Researcher: The target is an Orc1-like AAA ATPase domain-containing protein from Clupeocephala. The site spans a strand, its neighbouring loops and several helices.

Target sequence: MSSSGFGSSSSLLQGRSFYCREWALDKLRRCLDSRSVPGQPAGLLVMGGPGAGKTALCTEVVWPTSKAGLAVGLAPRCLASHFCQREDQRSTVLWRFVLGLVEQLRASPLLSPGYEEILNSPSVSASLEPLTCQRDPDDTFKRAVLGPLLDLPPPTQTLMVLVDSLDVGYGAGEGNGNSGSIAQLLAANQHLLPSWLLLVCSVRRHNKAVSKMFSGKKKE

The starting design, a 64-residue minibinder: MLLLDLDADGGDDAVRPLSPPPTPRQAAIAARLRELLRLAAKSGDDVGYERYFSQFKEVFRARR

A model of the two together, with the target as the first chain:
Amino acid sequence: MSSSGFGSSSSLLQGRSFYCREWALDKLRRCLDSRSVPGQPAGLLVMGGPGAGKTALCTEVVWPTSKAGLAVGLAPRCLASHFCQREDQRSTVLWRFVLGLVEQLRASPLLSPGYEEILNSPSVSASLEPLTCQRDPDDTFKRAVLGPLLDLPPPTQTLMVLVDSLDVGYGAGEGNGNSGSIAQLLAANQHLLPSWLLLVCSVRRHNKAVSKMFSGKKKE
Amino acid sequence: MLLLDLDADGGDDAVRPLSPPPTPRQAAIAARLRELLRLAAKSGDDVGYERYFSQFKEVFRARR
């Protein structure tokens, strides 16, 4: 029996980690709740250095396992999530992101049946053809994501789309192609998102190029 | 866009604006363009959609 103060370091780390991060879950919920207030920003950028727990936080939001994560009630408000991974370069490819996002929105009971009906229209269906999306993923995003989300009646509570590690692959060859990046797409469209949708993205602190995309730029 | 800083240990400044909010003029133009984009998407009007999206980009490019 050890009397050196504590049983195991994993118990201490678990308690400190969850208690410290309960504040982050609460801040995110407050941002989500206030999204529909006129003039509120359409997005939340989660930033931190290496080991700050960005992916752990995003994972807990989408698939909660802790008491705090379950109680904050964010998972049922997440329409779609995407986790960019350095070890899986397919996860940084823009056209795959767009088609994957559409499939999650189609599967969501929160948008049923109105979203799927819009997807059946000829111009939207055509843009979802894989080769069509590969050639112009920006166009597919406009037709199959942005347009439909703007056409739907607002849900009873604000919802979110979560993209973890948005900066993975940016600046290192732009993923596997030259079609642009997920970060560029989301930043270019951030102001067109409906008032009931919050875009939640995580980025590494040292990657200033991605955070600058969302902050705007001065005109000379 | 709001910034949530995980290195800030949960203080009141852990969430702060990343950029200023749109001006009332920008907000009004964005709202009108959202409606036009919605109608164009609903009707399958490809030419109108691209025109309105380009106009939207011009409004927010002026902030650069």
């Amino acid at each position: 029996m050890s009397s050196s103060g504590f049983g195991s370091s994993s118990s201490l780390l678990q308690g400190r980690s969850f208690y410290c991060r309960e504040w982050a879950l609460d801040k995110l919920r407050r941002c989500l709740d206030s999204r529909s207030v006129p003039g509120q920003p359409a997005g939340l950028l989660v930033m931190g250095g290496p080991g700050a727990g960005k992916t752990a936080l995003c994972t807990e939001v989408v698939w909660p396992t802790s008491k705090a994560g379950l109680a904050v009630g964010l998972a049922p408000r997440c329409l779609a999530s995407h986790f960019c991974q350095r070890e899986d370069q397919r996860s940084t490819v823009l056209w795959r992101f767009v088609l994957g996002l559409v499939e999650q929105l189609r599967a969501s009971p929160l948008l049923s049946p109105g979203y799927e009906e819009i997807l059946n229209s000829p111009s939207v269906s055509a843009s979802l053809e894989p080769l069509t999306c590969q050639r112009d993923p920006d166009d597919t995003f406009k037709r199959a994501v942005l347009g439909p989300l703007l056409d739907l009646p607002p849900p009873t509570q604000t919802l979110m789309v979560l993209v973890d590690s948005l900066d993975v692959g940016y600046g290192a060859g732009e993923g596997n192609g030259n079609s642009g990046s997920i970060a560029q797409l989301l930043a270019a469209n951030q102001h067109l998102l409906p008032s009931w949708l919050l875009l939640v993205c995580s980025v590494r602190r040292h990657n200033k190029a991605v955070s600058k995309m969302f902050s705007g730029k001065k005109k000379e | 866009m709001l910034l949530l800083d995980l290195d800030a240990d949960g203080g009141d400044d852990a969430v702060r604006p990343l950029s200023p909010p749109p001006t009332p003029r920008q907000a009004a133009i964005a709202a009108r363009l959202r409606e036009l984009l919605r109608l164009a998407a609903k009707s399958g009007d490809d030419v109108g959609y691209e025109r309105y999206f380009s106009q939207f980009k011009e409004v927010f490019r002026a902030r650069r």

Modeller: All structures and outcomes here are computed predictions, not measurements. The binder's first strand pairs with target G43 to M47, while its two helices lie near target K142, L150 and L192. Each binder mutant is compared with the parent sequence, the best design so far.

Researcher: Does L6P give better affinity than the parent sequence has?

Modeller: No, predicted affinity is poorer. Binder L6, just past the first strand, nestles against target W23, V46, A52, K54 and L57 and shares a backbone hydrogen bond with M47. The mutant has no reliable pose, but proline lacks an amide hydrogen and may disrupt that pairing.

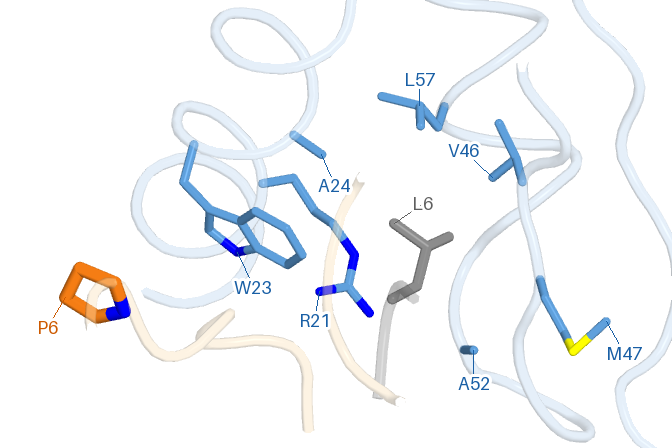
L6P overlaid on the parent pose near target W23, V46 and M47, with the old side chain gray, the new one orange and target residues blue. Dashes in these pictures mark polar contacts in a single prediction; only those that persist from model to model count as bonds in the text.

Researcher: Should I prioritize M1E with L18M?

Modeller: No, deprioritize it; predicted binding falls. Both loop residues touch target F214, and binder M1 also meets target L44 and L45. A charge may suit this greasy patch poorly, but the mutant's placement is uncertain and neither mutation is isolated.

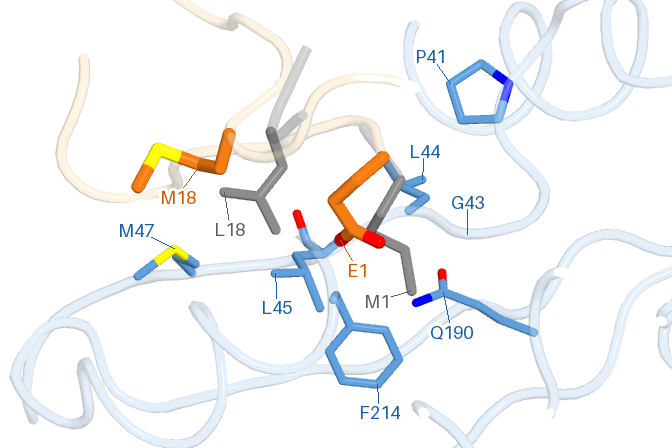
M1E and L18M near target L44, L45 and F214.

Researcher: Good or bad for binding: R64W?

Modeller: Neither, as predicted, so R64 stays. This terminal arginine only grazes target K218 to E220. Tryptophan hydrogen-bonds to target H191 and rests on S215 and G216, while binder L4 and L6 lose some packing and L6 gains a backbone hydrogen bond. These changes may cancel.

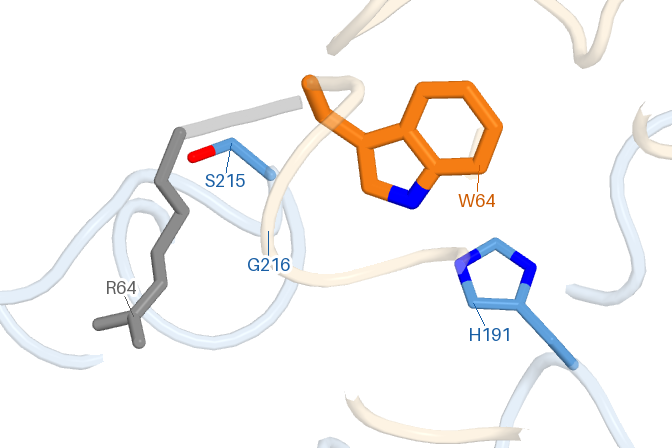
R64W near target H191, S215 and G216, with the parent overlaid on the new pose.

Researcher: Is L4I with D7Y tolerated without loss of affinity?

Modeller: No, modelled affinity is lost. Binder L4, in the first strand, lies against target W23, K27, L44 and V46, and the binder's loop residue D7 forms a salt bridge with target R205. No dependable pose emerges; altered branching or the missing charge could be responsible.

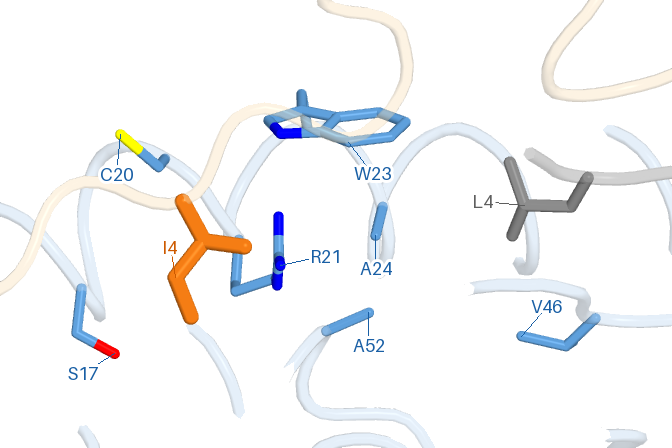
L4I overlaid on the parent pose near target W23, A24 and V46.

Researcher: Does D7Y with D12Y improve affinity?

Modeller: No, expected affinity is poorer. The binder's loop residue D12 only brushes target K27, so suspicion falls on D7Y, which cannot keep the salt bridge. That is an inference, since the mutant cannot be placed reliably.

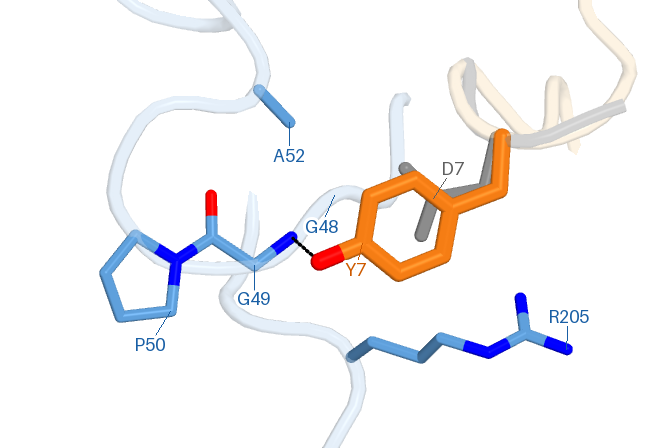
D7Y near target G48, G49 and R205.

Researcher: Should L6D be a priority?

Modeller: No, computed binding falls. Its pose is unsettled, but aspartate would bring a charge among target W23, V46 and L57. Together with L6P, this suggests that the pocket prefers leucine's nonpolar bulk.

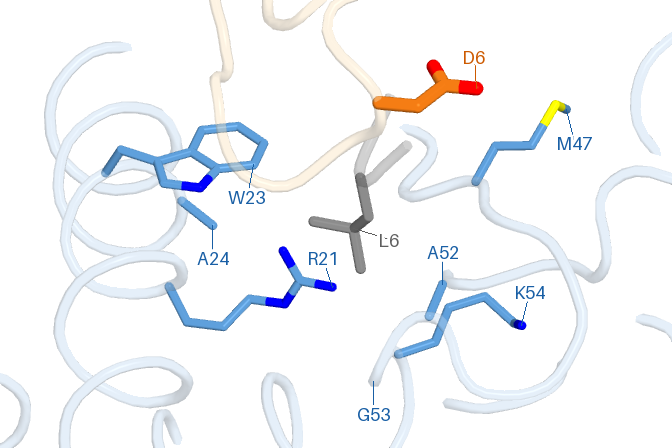
L6D overlaid on the parent pose near target W23, A52 and K54.

Researcher: Is D7Q with V15Q good or bad for binding?

Modeller: Bad, by prediction, with no trustworthy pose. Binder V15, in the second strand, touches target K27 and C31, where glutamine may be too polar. Every mutant replacing binder D7 has lost its charge and fared worse, though always alongside another mutation.

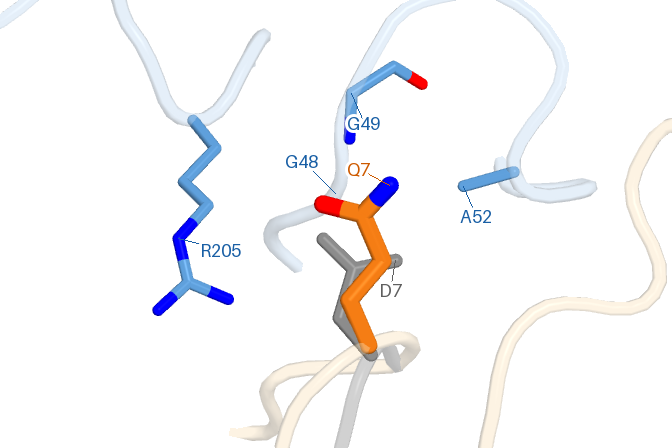
D7Q near target G49, A52 and R205.

Researcher: Is L18Y tolerated?

Modeller: Yes, and predicted affinity even improves. Leucine in this binder loop touches target F214 and S215. Tyrosine keeps both, reaches target L45 and M47, and hydrogen-bonds to S211. Its larger ring and hydroxyl probably outweigh some packing lost by binder L2 and L4. L18Y joins the parent sequence.

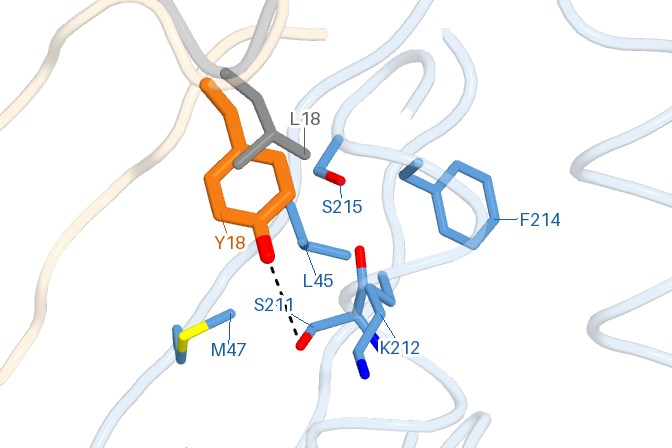
L18Y near target L45, M47, S211 and F214.

Researcher: Does D46P with F60W give better affinity?

Modeller: Yes, better modelled affinity, and both are carried forward. In the binder's second helix, proline trades a salt bridge with target R143 for packing, while tryptophan rests on target H191 as phenylalanine did. Binder L37 and A41 gain contacts along target L146 to P148, and binder Y49 loses a hydrogen bond. The helices may settle more snugly, but neither mutation alone can be credited.

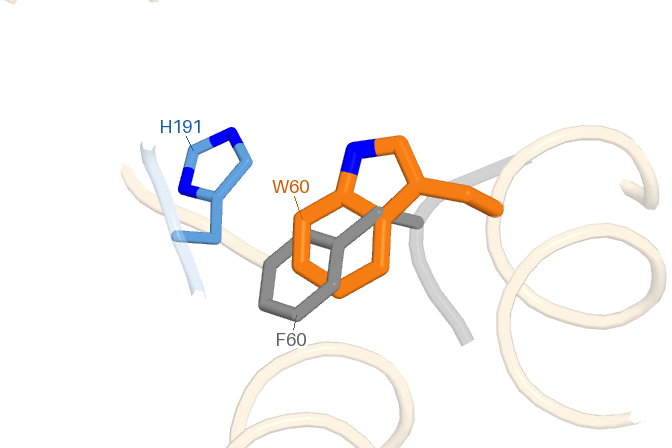
F60W beside target H191.

Researcher: Should I prioritize P20L with R34P?

Modeller: No, predicted binding falls sharply. The binder's loop residue P20 hardly meets the target, but R34, in the first helix, lies on target L150 and L192 and hydrogen-bonds to the H191 backbone. Proline would remove that reach and could kink the helix, though no firm pose confirms this.

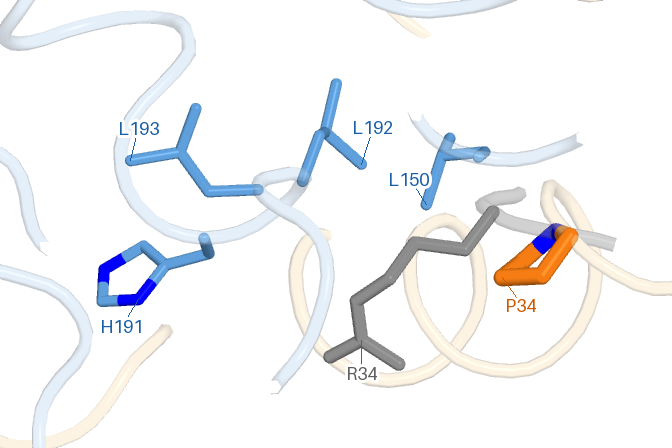
R34P near target L150, H191 and L192.

Researcher: Good or bad: L4A with D5R?

Modeller: Very bad for expected binding, and the pose is unclear. In the binder's first strand, alanine would fill less of the space against target K27, L44 and V46. Arginine would turn the salt bridge between binder D5 and target R205 into likely repulsion. Either could hurt.

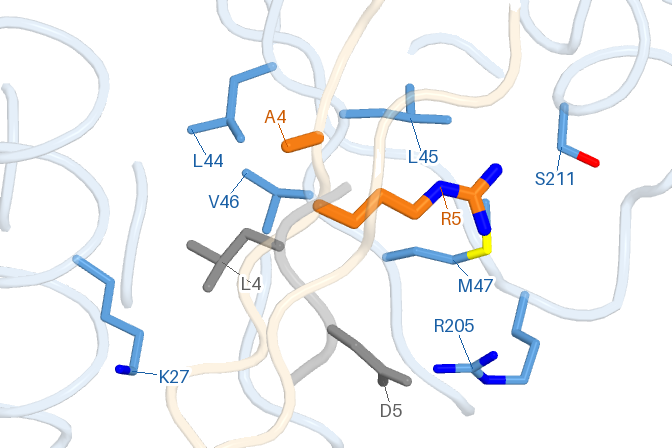
L4A and D5R overlaid on the parent pose near target L44, V46 and R205.

Researcher: Can the binder take L2Y with A14E without losing affinity?

Modeller: No, the predicted loss is large. The binder's strand residue L2 sits against target C31 and P41, and its loop residue A14 against target W23. Tyrosine may crowd the strand, or glutamate may sit poorly by the ring; without a reliable pose, both remain guesses.

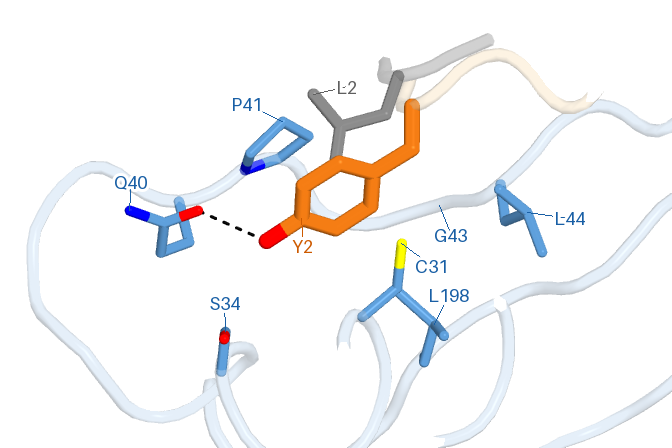
L2Y near target C31, P41 and G43.

Researcher: Does W60D give better affinity?

Modeller: No, far poorer computed affinity. In the parent sequence, this second-helix tryptophan leans on target H191. The mutant's placement is uncertain, but small, charged aspartate presumably cannot supply the broad surface that either phenylalanine or tryptophan offers.

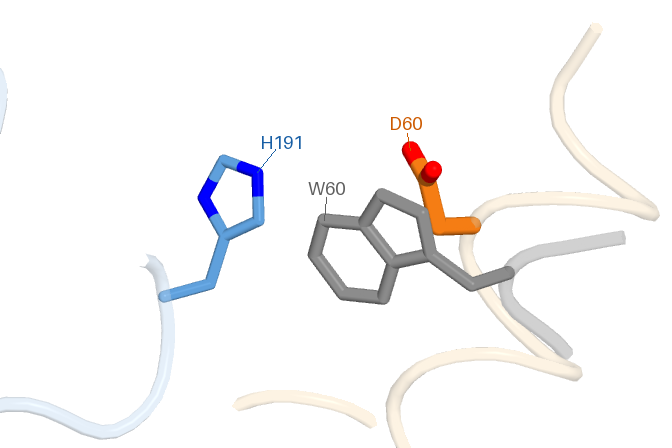
W60D overlaid on the parent pose beside target H191.

Researcher: Is L3I with Y18N worth prioritizing?

Modeller: No, modelled binding falls. In the binder's first strand, isoleucine keeps contact with target M47 but loses L45. Asparagine still hydrogen-bonds to the target S211 backbone but gives up the ring's packing. That hydrogen bond alone seems insufficient, although the two mutations' effects cannot be separated.

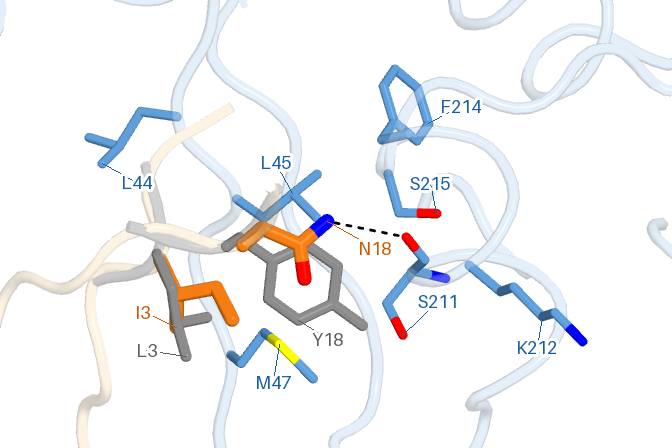
Y18N and L3I near target L45, M47 and S211.

Researcher: Is D13E good or bad for binding?

Modeller: Neither, in the prediction. Neither acid makes lasting contact with the target from this loop, which probably explains the indifference. The parent sequence keeps D13.

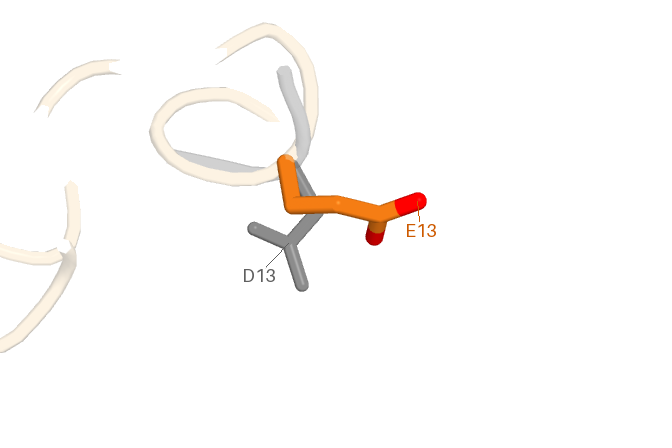
D13E, with no target residue close enough to draw.

Researcher: Is A14S with G48E tolerated?

Modeller: Yes, and predicted affinity improves greatly, so both are kept. Serine touches target W23 just as alanine did, and binder position 48, in the second helix, has no persistent contact before or after. Elsewhere, binder L4 regains target W23, and binder P46 and Y49 reach target P122 and S123, while packing by binder L37, A41 and Y49 is partly lost. These contacts do not explain so large a gain. Glutamate may steady the helix better than glycine does, but neither mutation is isolated.

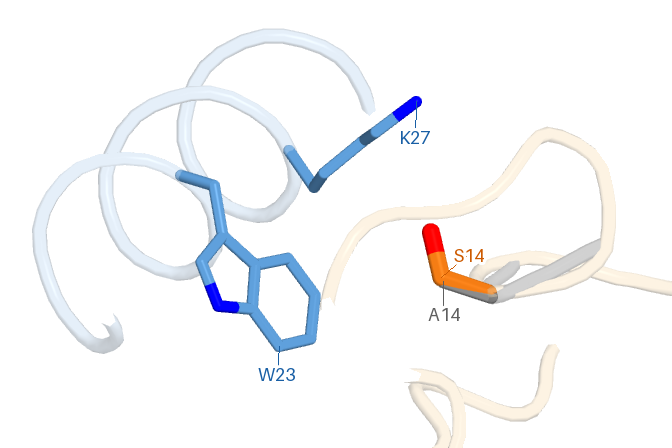
A14S near target W23 and K27.

Researcher: Which design is best overall?

Modeller: The one carrying A14S, L18Y, D46P, G48E and F60W. It is predicted to bind far better than the start, and its interface is modelled with confidence.

Its sequence: MLLLDLDADGGDDSVRPYSPPPTPRQAAIAARLRELLRLAAKSGDPVEYERYFSQFKEVWRARR

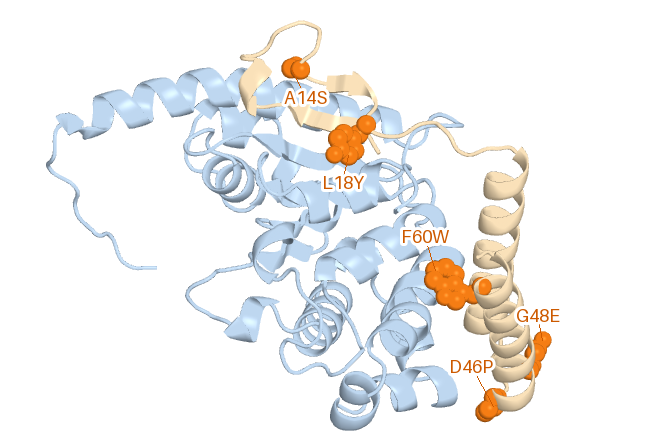
The final complex, with the target pale blue, the binder pale orange and side chains that differ from the start as orange spheres.

Researcher: What does this target want from a binder?

Modeller: The predictions favor a strand paired with target G43 to M47, with nonpolar side chains at binder positions 1 to 4 and leucine at 6. They favor acids at binder 5 and 7 facing target R205, though that evidence comes from paired mutations. At binder 18 they favor tyrosine, which both packs and hydrogen-bonds.

On the helices, they favor keeping binder R34 by target L150 and L192, and a large aromatic at binder 60, which ends up against target K142, A188 and L192. Binder S14, P46 and E48 are supported only in combination. Avoid proline at binder 6 and aspartate at 6 or 60, and be wary of proline at 34, a positive charge facing target R205, and smaller side chains at binder 4 or 18.